Designing a nanobody against a C-deglycosylation enzyme beta subunit

The site considered here, on the beta subunit of a C-deglycosylation enzyme from Microbacteriaceae, poses a problem of mixed chemistry. It consists mostly of loops, where aliphatic and aromatic side chains lie among charges and exposed backbone. A binder has to cover the nonpolar surface while compensating the polar groups it removes from water.

The target sequence is: MTRPELLLGPDAAVAGPGGLEVRIRQPWYRSLPLTSVLGVTVAIDGEDVPADAIRLRVNGRSRTFDELAEVWDEVWFIQDEGAVEIAGVERAAGDDVDVSVEIELRFPYIIIDGVGPLTRRTDARRTLSVQENRP

The starting nanobody is: ELQLVESGGGLVQAGGSLTVSCAASGSGYQILLMGWSRQAPGKERELVAEIINNGMTDYADTVKGRFTISRDNAKNTLYLQMNSLKPEDTAMYYCAALVYDLRTGEVPDYWGQGTQVTVSG

Residues are numbered sequentially along each chain, not by an antibody scheme. All structures and binding outcomes here are computed, and none has been tested by experiment. Each variant is compared with its parent, the best design so far.

D58Y, in CDR2, is predicted to improve binding. The original aspartate lies against target Tyr29 and forms a salt bridge with target Arg30. Tyrosine keeps only the Tyr29 contact, suggesting that a ring is worth more here than a charge. Elsewhere, binder Leu98 reaches target Met1 and binder Asp109 pairs with target Arg120, while binder Gln30 leaves target Ile112. This variant becomes the parent.

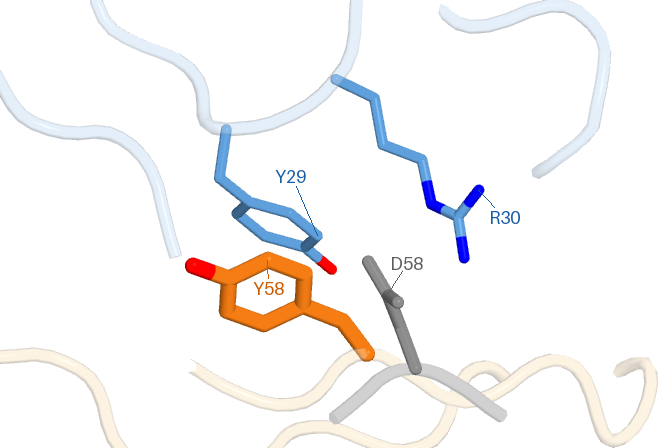
D58Y beside target Tyr29 and Arg30, with the old side chain gray, the new one orange and target residues blue. Each close-up shows one of several predicted models, with close polar atoms joined by dashes; the text goes by what most predictions agree on, which may be fewer bonds.

Combining L33Y in CDR1 with Y100W in CDR3 is predicted to be damaging. Binder Leu33 touches target Met1; tyrosine adds a hydrogen bond to its backbone and reaches target Trp28 and Ile110. Tryptophan covers target Ile112 and Val115, as binder Tyr100 does. The contacts do not explain the setback, and both substitutions are dropped.

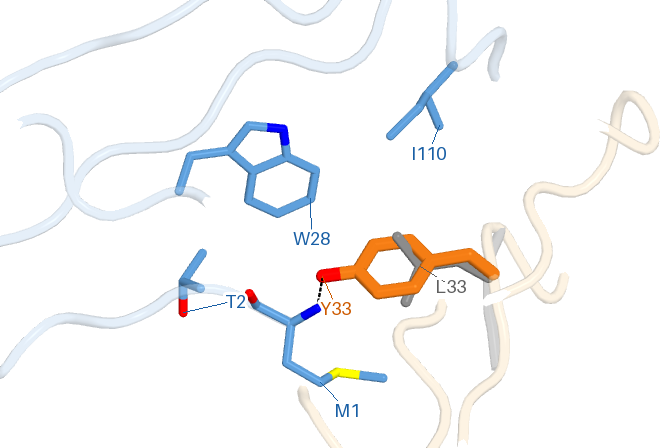
L33Y with target Met1, Thr2, Trp28 and Ile110.

With Q30K in CDR1 and A96F in CDR3, the nanobody is expected to be a far weaker binder. In the parent, Gln30 hydrogen-bonds to the backbone of target Asp113, and Ala96 just grazes target Met1. The variant cannot be placed reliably, so a lost bond or a crowded phenyl ring is only a possible cause.

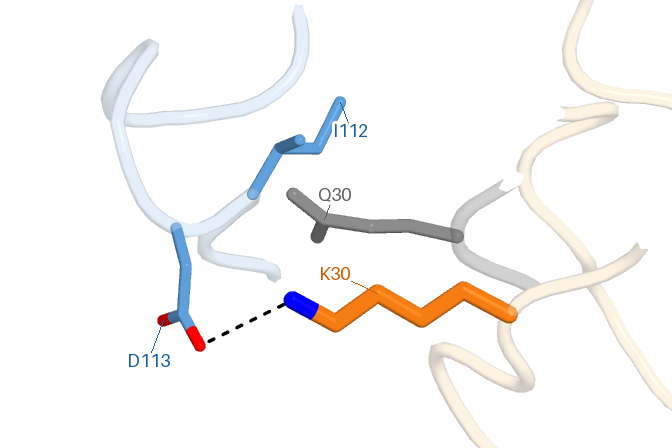
Q30K near target Ile112 and Asp113.

L32W, in CDR1, is predicted to impair binding severely. The leucine rests on target Ile112, whereas the tryptophan variant has no dependable bound structure. The large, rigid indole probably does not fit against this loop.

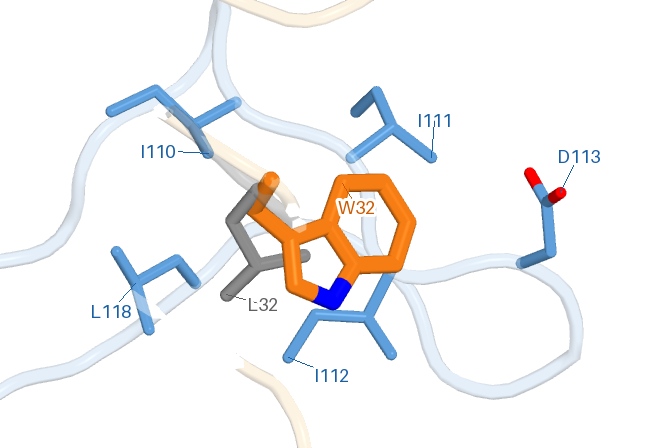
L32W laid onto the parent's pose, with target Ile110 through Asp113 and Leu118.

The variant carrying L32V and the CDR2 substitution I52R is predicted to bind more weakly. Valine still meets target Ile112. Binder Ile52 lies across target Tyr109 and Ile110, whereas arginine keeps Tyr109, bonds to its backbone and gives up Ile110. The nanobody shifts, gaining contacts that include a salt bridge from its Glu44 to target Arg25, but losing bonds to the backbone of target Asp113 and Met1. Either substitution could drive the movement.

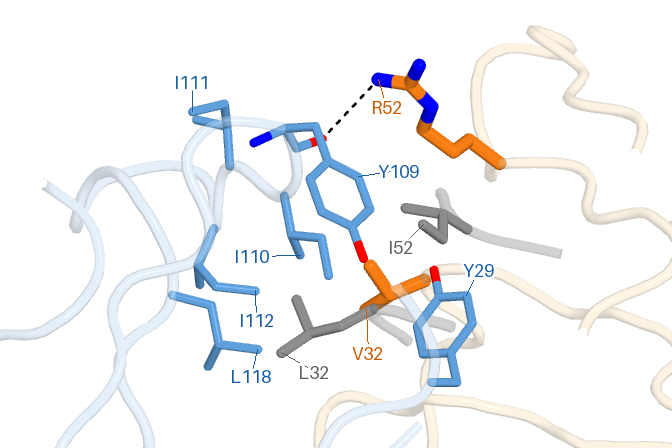
L32V and I52R among target Tyr29, Tyr109 through Ile112, and Leu118.

Together, A96L and V107D in CDR3 are predicted to impair binding. Leucine makes fuller contact with target Met1 than alanine does. Aspartate retains valine's contact with target Leu118 and adds a salt bridge and a backbone hydrogen bond with target Arg120. However, binder Glu50 loses its bond to the Met1 backbone. That loss, or the cost of desolvating a carboxylate, may outweigh the gains.

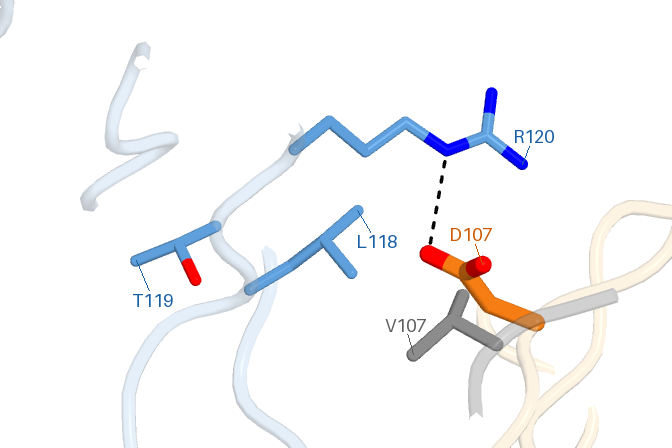
V107D alongside target Leu118, Thr119 and Arg120.

E50R in CDR2 with D109S in CDR3 is predicted to be highly damaging. The parent's Glu50 hydrogen-bonds to target Tyr29 and the Met1 backbone, while its Asp109 touches Met1 and pairs with target Arg120. No trustworthy pose emerges for the variant. Removing two acids and adding a positive charge plausibly suits this region poorly, given the target's nearby arginines and amino terminus.

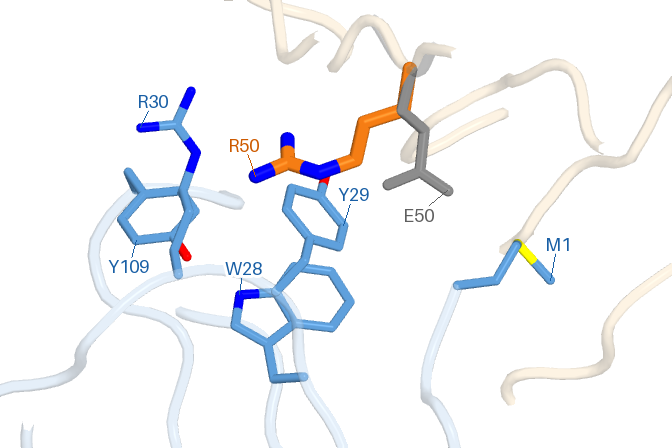
E50R superimposed on the parent's pose, with target Met1, Trp28, Tyr29, Arg30 and Tyr109.

With N53K in CDR2 and L98T in CDR3, the nanobody is predicted to bind more tightly. Lysine preserves asparagine's hydrogen bond to the backbone of target Ile111 and adds a salt bridge with target Asp113. Threonine only brushes target Met1 and Arg120, where leucine packs against both. Binder Trp111 now meets Met1, and binder Gln30 regains target Ile112. The new charge pair is an appealing explanation, although neither substitution is tested alone. Both pass into the new parent.

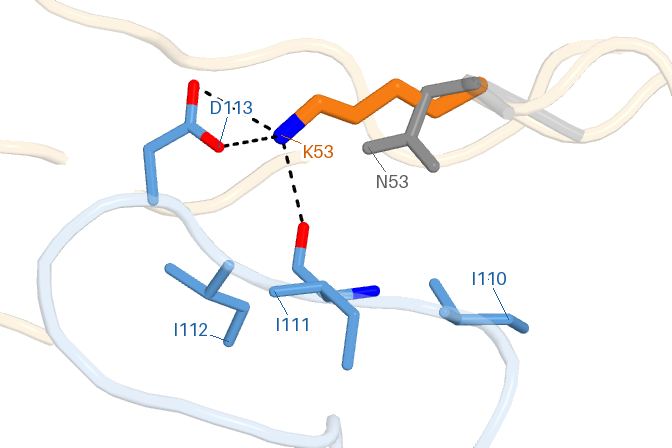
N53K next to target Ile110, Ile111, Ile112 and Asp113.

I52V with the reversion Y58D is expected to give a weaker binder. Valine touches target Tyr109 and Ile110 as isoleucine does, while aspartate exchanges tyrosine's packing against target Tyr29 for the salt bridge with target Arg30. This agrees with the earlier preference for tyrosine, though the smaller valine may contribute.

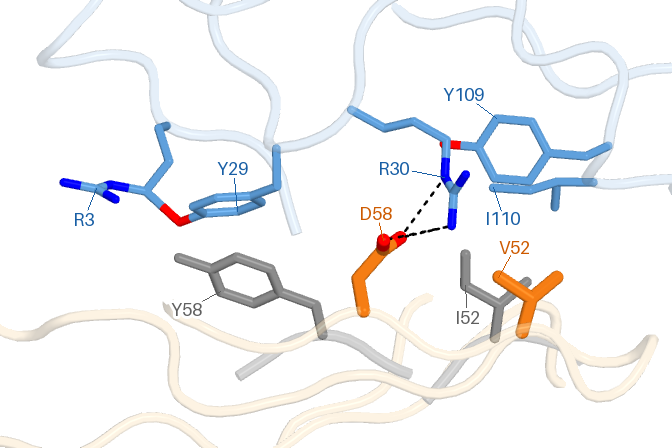
I52V and Y58D with target Arg3, Tyr29, Arg30, Tyr109 and Ile110.

Q30R and the CDR2 substitution N54L are predicted to impair binding greatly. The new arginine keeps glutamine's bond to the backbone of target Asp113, but not its packing against that residue and Ile112. Leucine's side chain cannot replace the hydrogen bond from binder Asn54 to the backbone of target Tyr109, and scarcely reaches that residue. Binder Lys53 also loses its bond to target Ile111, and binder Trp111 leaves target Met1. The lost backbone bonds probably matter.

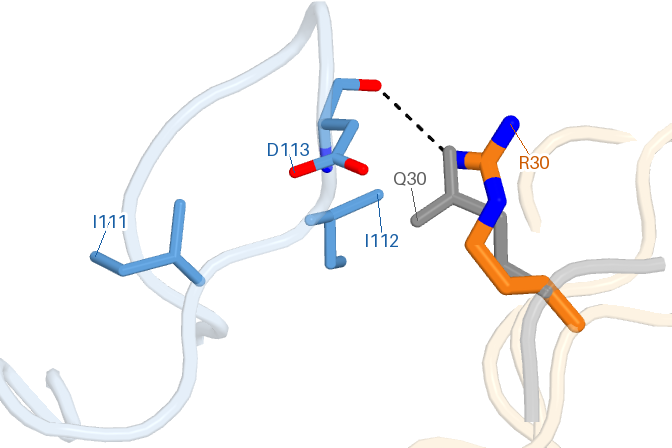
Q30R beside target Ile111, Ile112 and Asp113.

A variant pairing Q30Y with M56E in CDR2 is predicted to bind much more weakly. Tyrosine still covers target Ile112 and Asp113 and hydrogen-bonds to the latter. Binder Met56 lies against target Arg30 and Tyr109, and glutamate trades that packing for a salt bridge with the arginine. Binder Lys53 and Asn54 both lose their bonds to the target backbone, which a new charge pair apparently cannot offset.

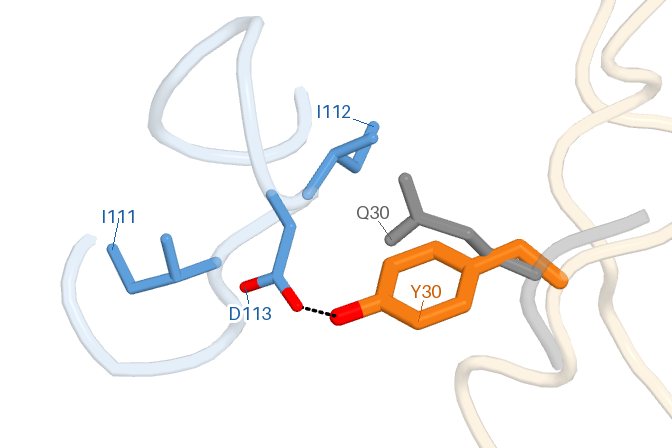
Q30Y with target Ile111, Ile112 and Asp113.

L32H alone is predicted to be very damaging. In this parent the leucine contacts target Ile112 and Leu118. Histidine keeps Ile112 and bonds to the backbone of target Ile111, but loses Leu118, and binder Gln30 lets go of target Ile112 and Asp113. A polar ring seems to fit poorly here and to unsettle its neighbor in CDR1.

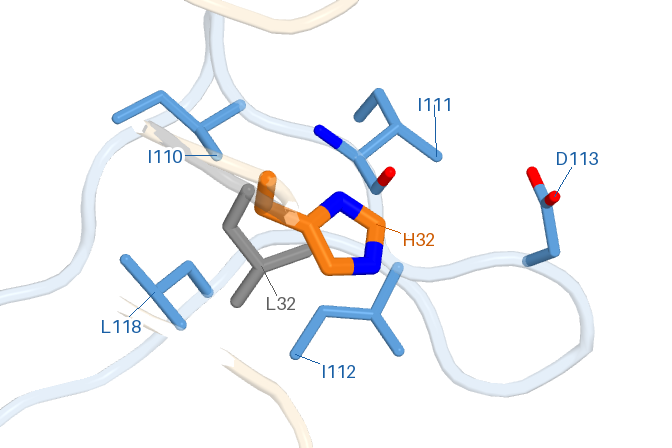
L32H near target Ile110 through Asp113 and Leu118.

L32M with P108Y in CDR3 is predicted to be advantageous. Methionine gives up leucine's contact with target Leu118 but extends along target Ile110, Ile111 and Ile112, as a flexible nonpolar chain can. Neither proline nor tyrosine at binder position 108 touches the target consistently, yet an effect on CDR3 shape is possible, so the credit remains shared. This variant becomes the parent.

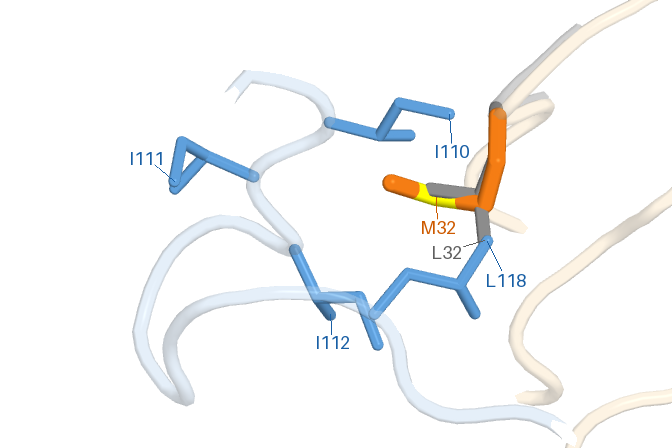
L32M among target Ile110, Ile111, Ile112 and Leu118.

With T57Y in CDR2 and T98P, the design is expected to be a much weaker binder. The parent's Thr57 makes a backbone hydrogen bond with target Arg30, and its Thr98 now bonds to target Arg120. The variant's placement is uncertain. Proline removes a hydroxyl and constrains the backbone, which could distort CDR3, but the bulky tyrosine may also be responsible.

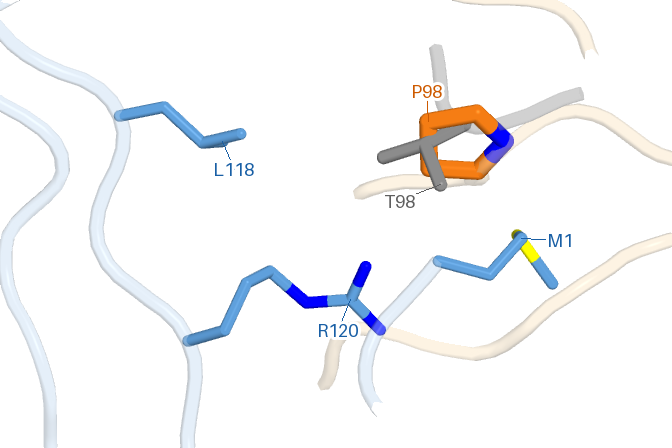
T98P overlaid on the parent's pose, with target Met1, Leu118 and Arg120.

The Y58V variant is predicted to bind more weakly. Valine still touches target Tyr29, presumably over less area than the ring. Binder Glu50 gains packing against target Met1, but binder Met32 loses target Ile111 and binder Thr57 loses its bond with target Arg30. Nonpolar character alone appears insufficient, and tyrosine stays.

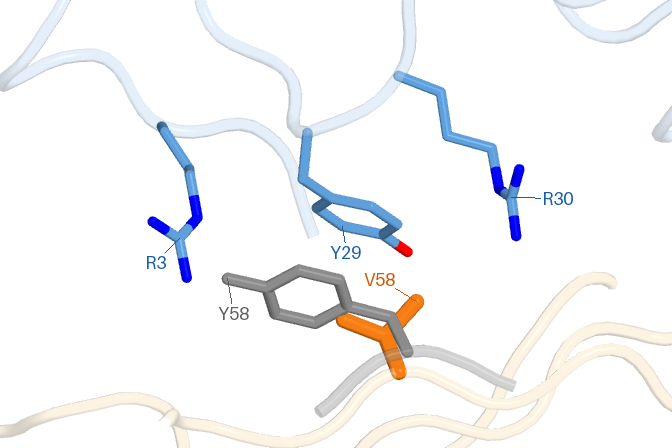
Y58V beside target Arg3, Tyr29 and Arg30.

The best design overall carries L32M, N53K, D58Y, L98T and P108Y. It is predicted to bind far more tightly than the starting nanobody, and its interface is modeled with confidence.

Its sequence is: ELQLVESGGGLVQAGGSLTVSCAASGSGYQIMLMGWSRQAPGKERELVAEIIKNGMTYYADTVKGRFTISRDNAKNTLYLQMNSLKPEDTAMYYCAATVYDLRTGEVYDYWGQGTQVTVSG

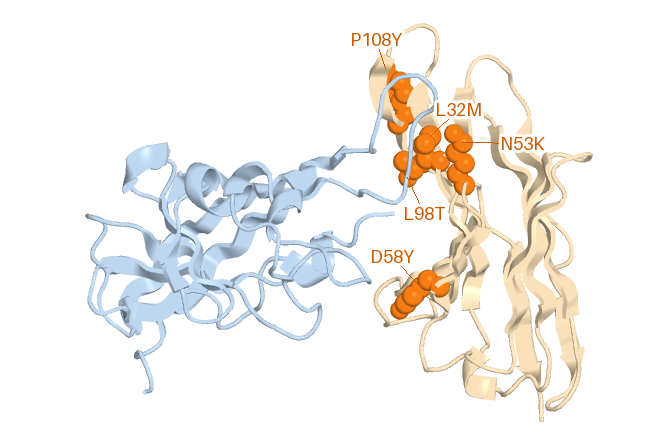
The final complex, with the target pale blue, the binder pale orange and side chains that differ from the start as orange spheres.

Along the target loop from Tyr109 to Asp113, the predictions favor nonpolar packing bordered by hydrogen bonds to backbone. The binder supplies the packing through flexible Met32, Ile52, Met56 and Tyr100, and the bonds through polar Gln30, Asn54 and Lys53, which also pairs with target Asp113. Against target Tyr29, they favor an aromatic ring at binder position 58. Around target Met1 and Arg120, they favor keeping the binder's acidic Glu50 and Asp109 and small Ala96 and Thr98, with its Val107 on target Leu118.

The predictions disfavor bulky or polar rings at binder position 32, aspartate or valine at 58 and, less certainly because it comes in a pair, proline at 98. They also disfavor variants that gain a salt bridge while giving up existing hydrogen bonds to the target backbone.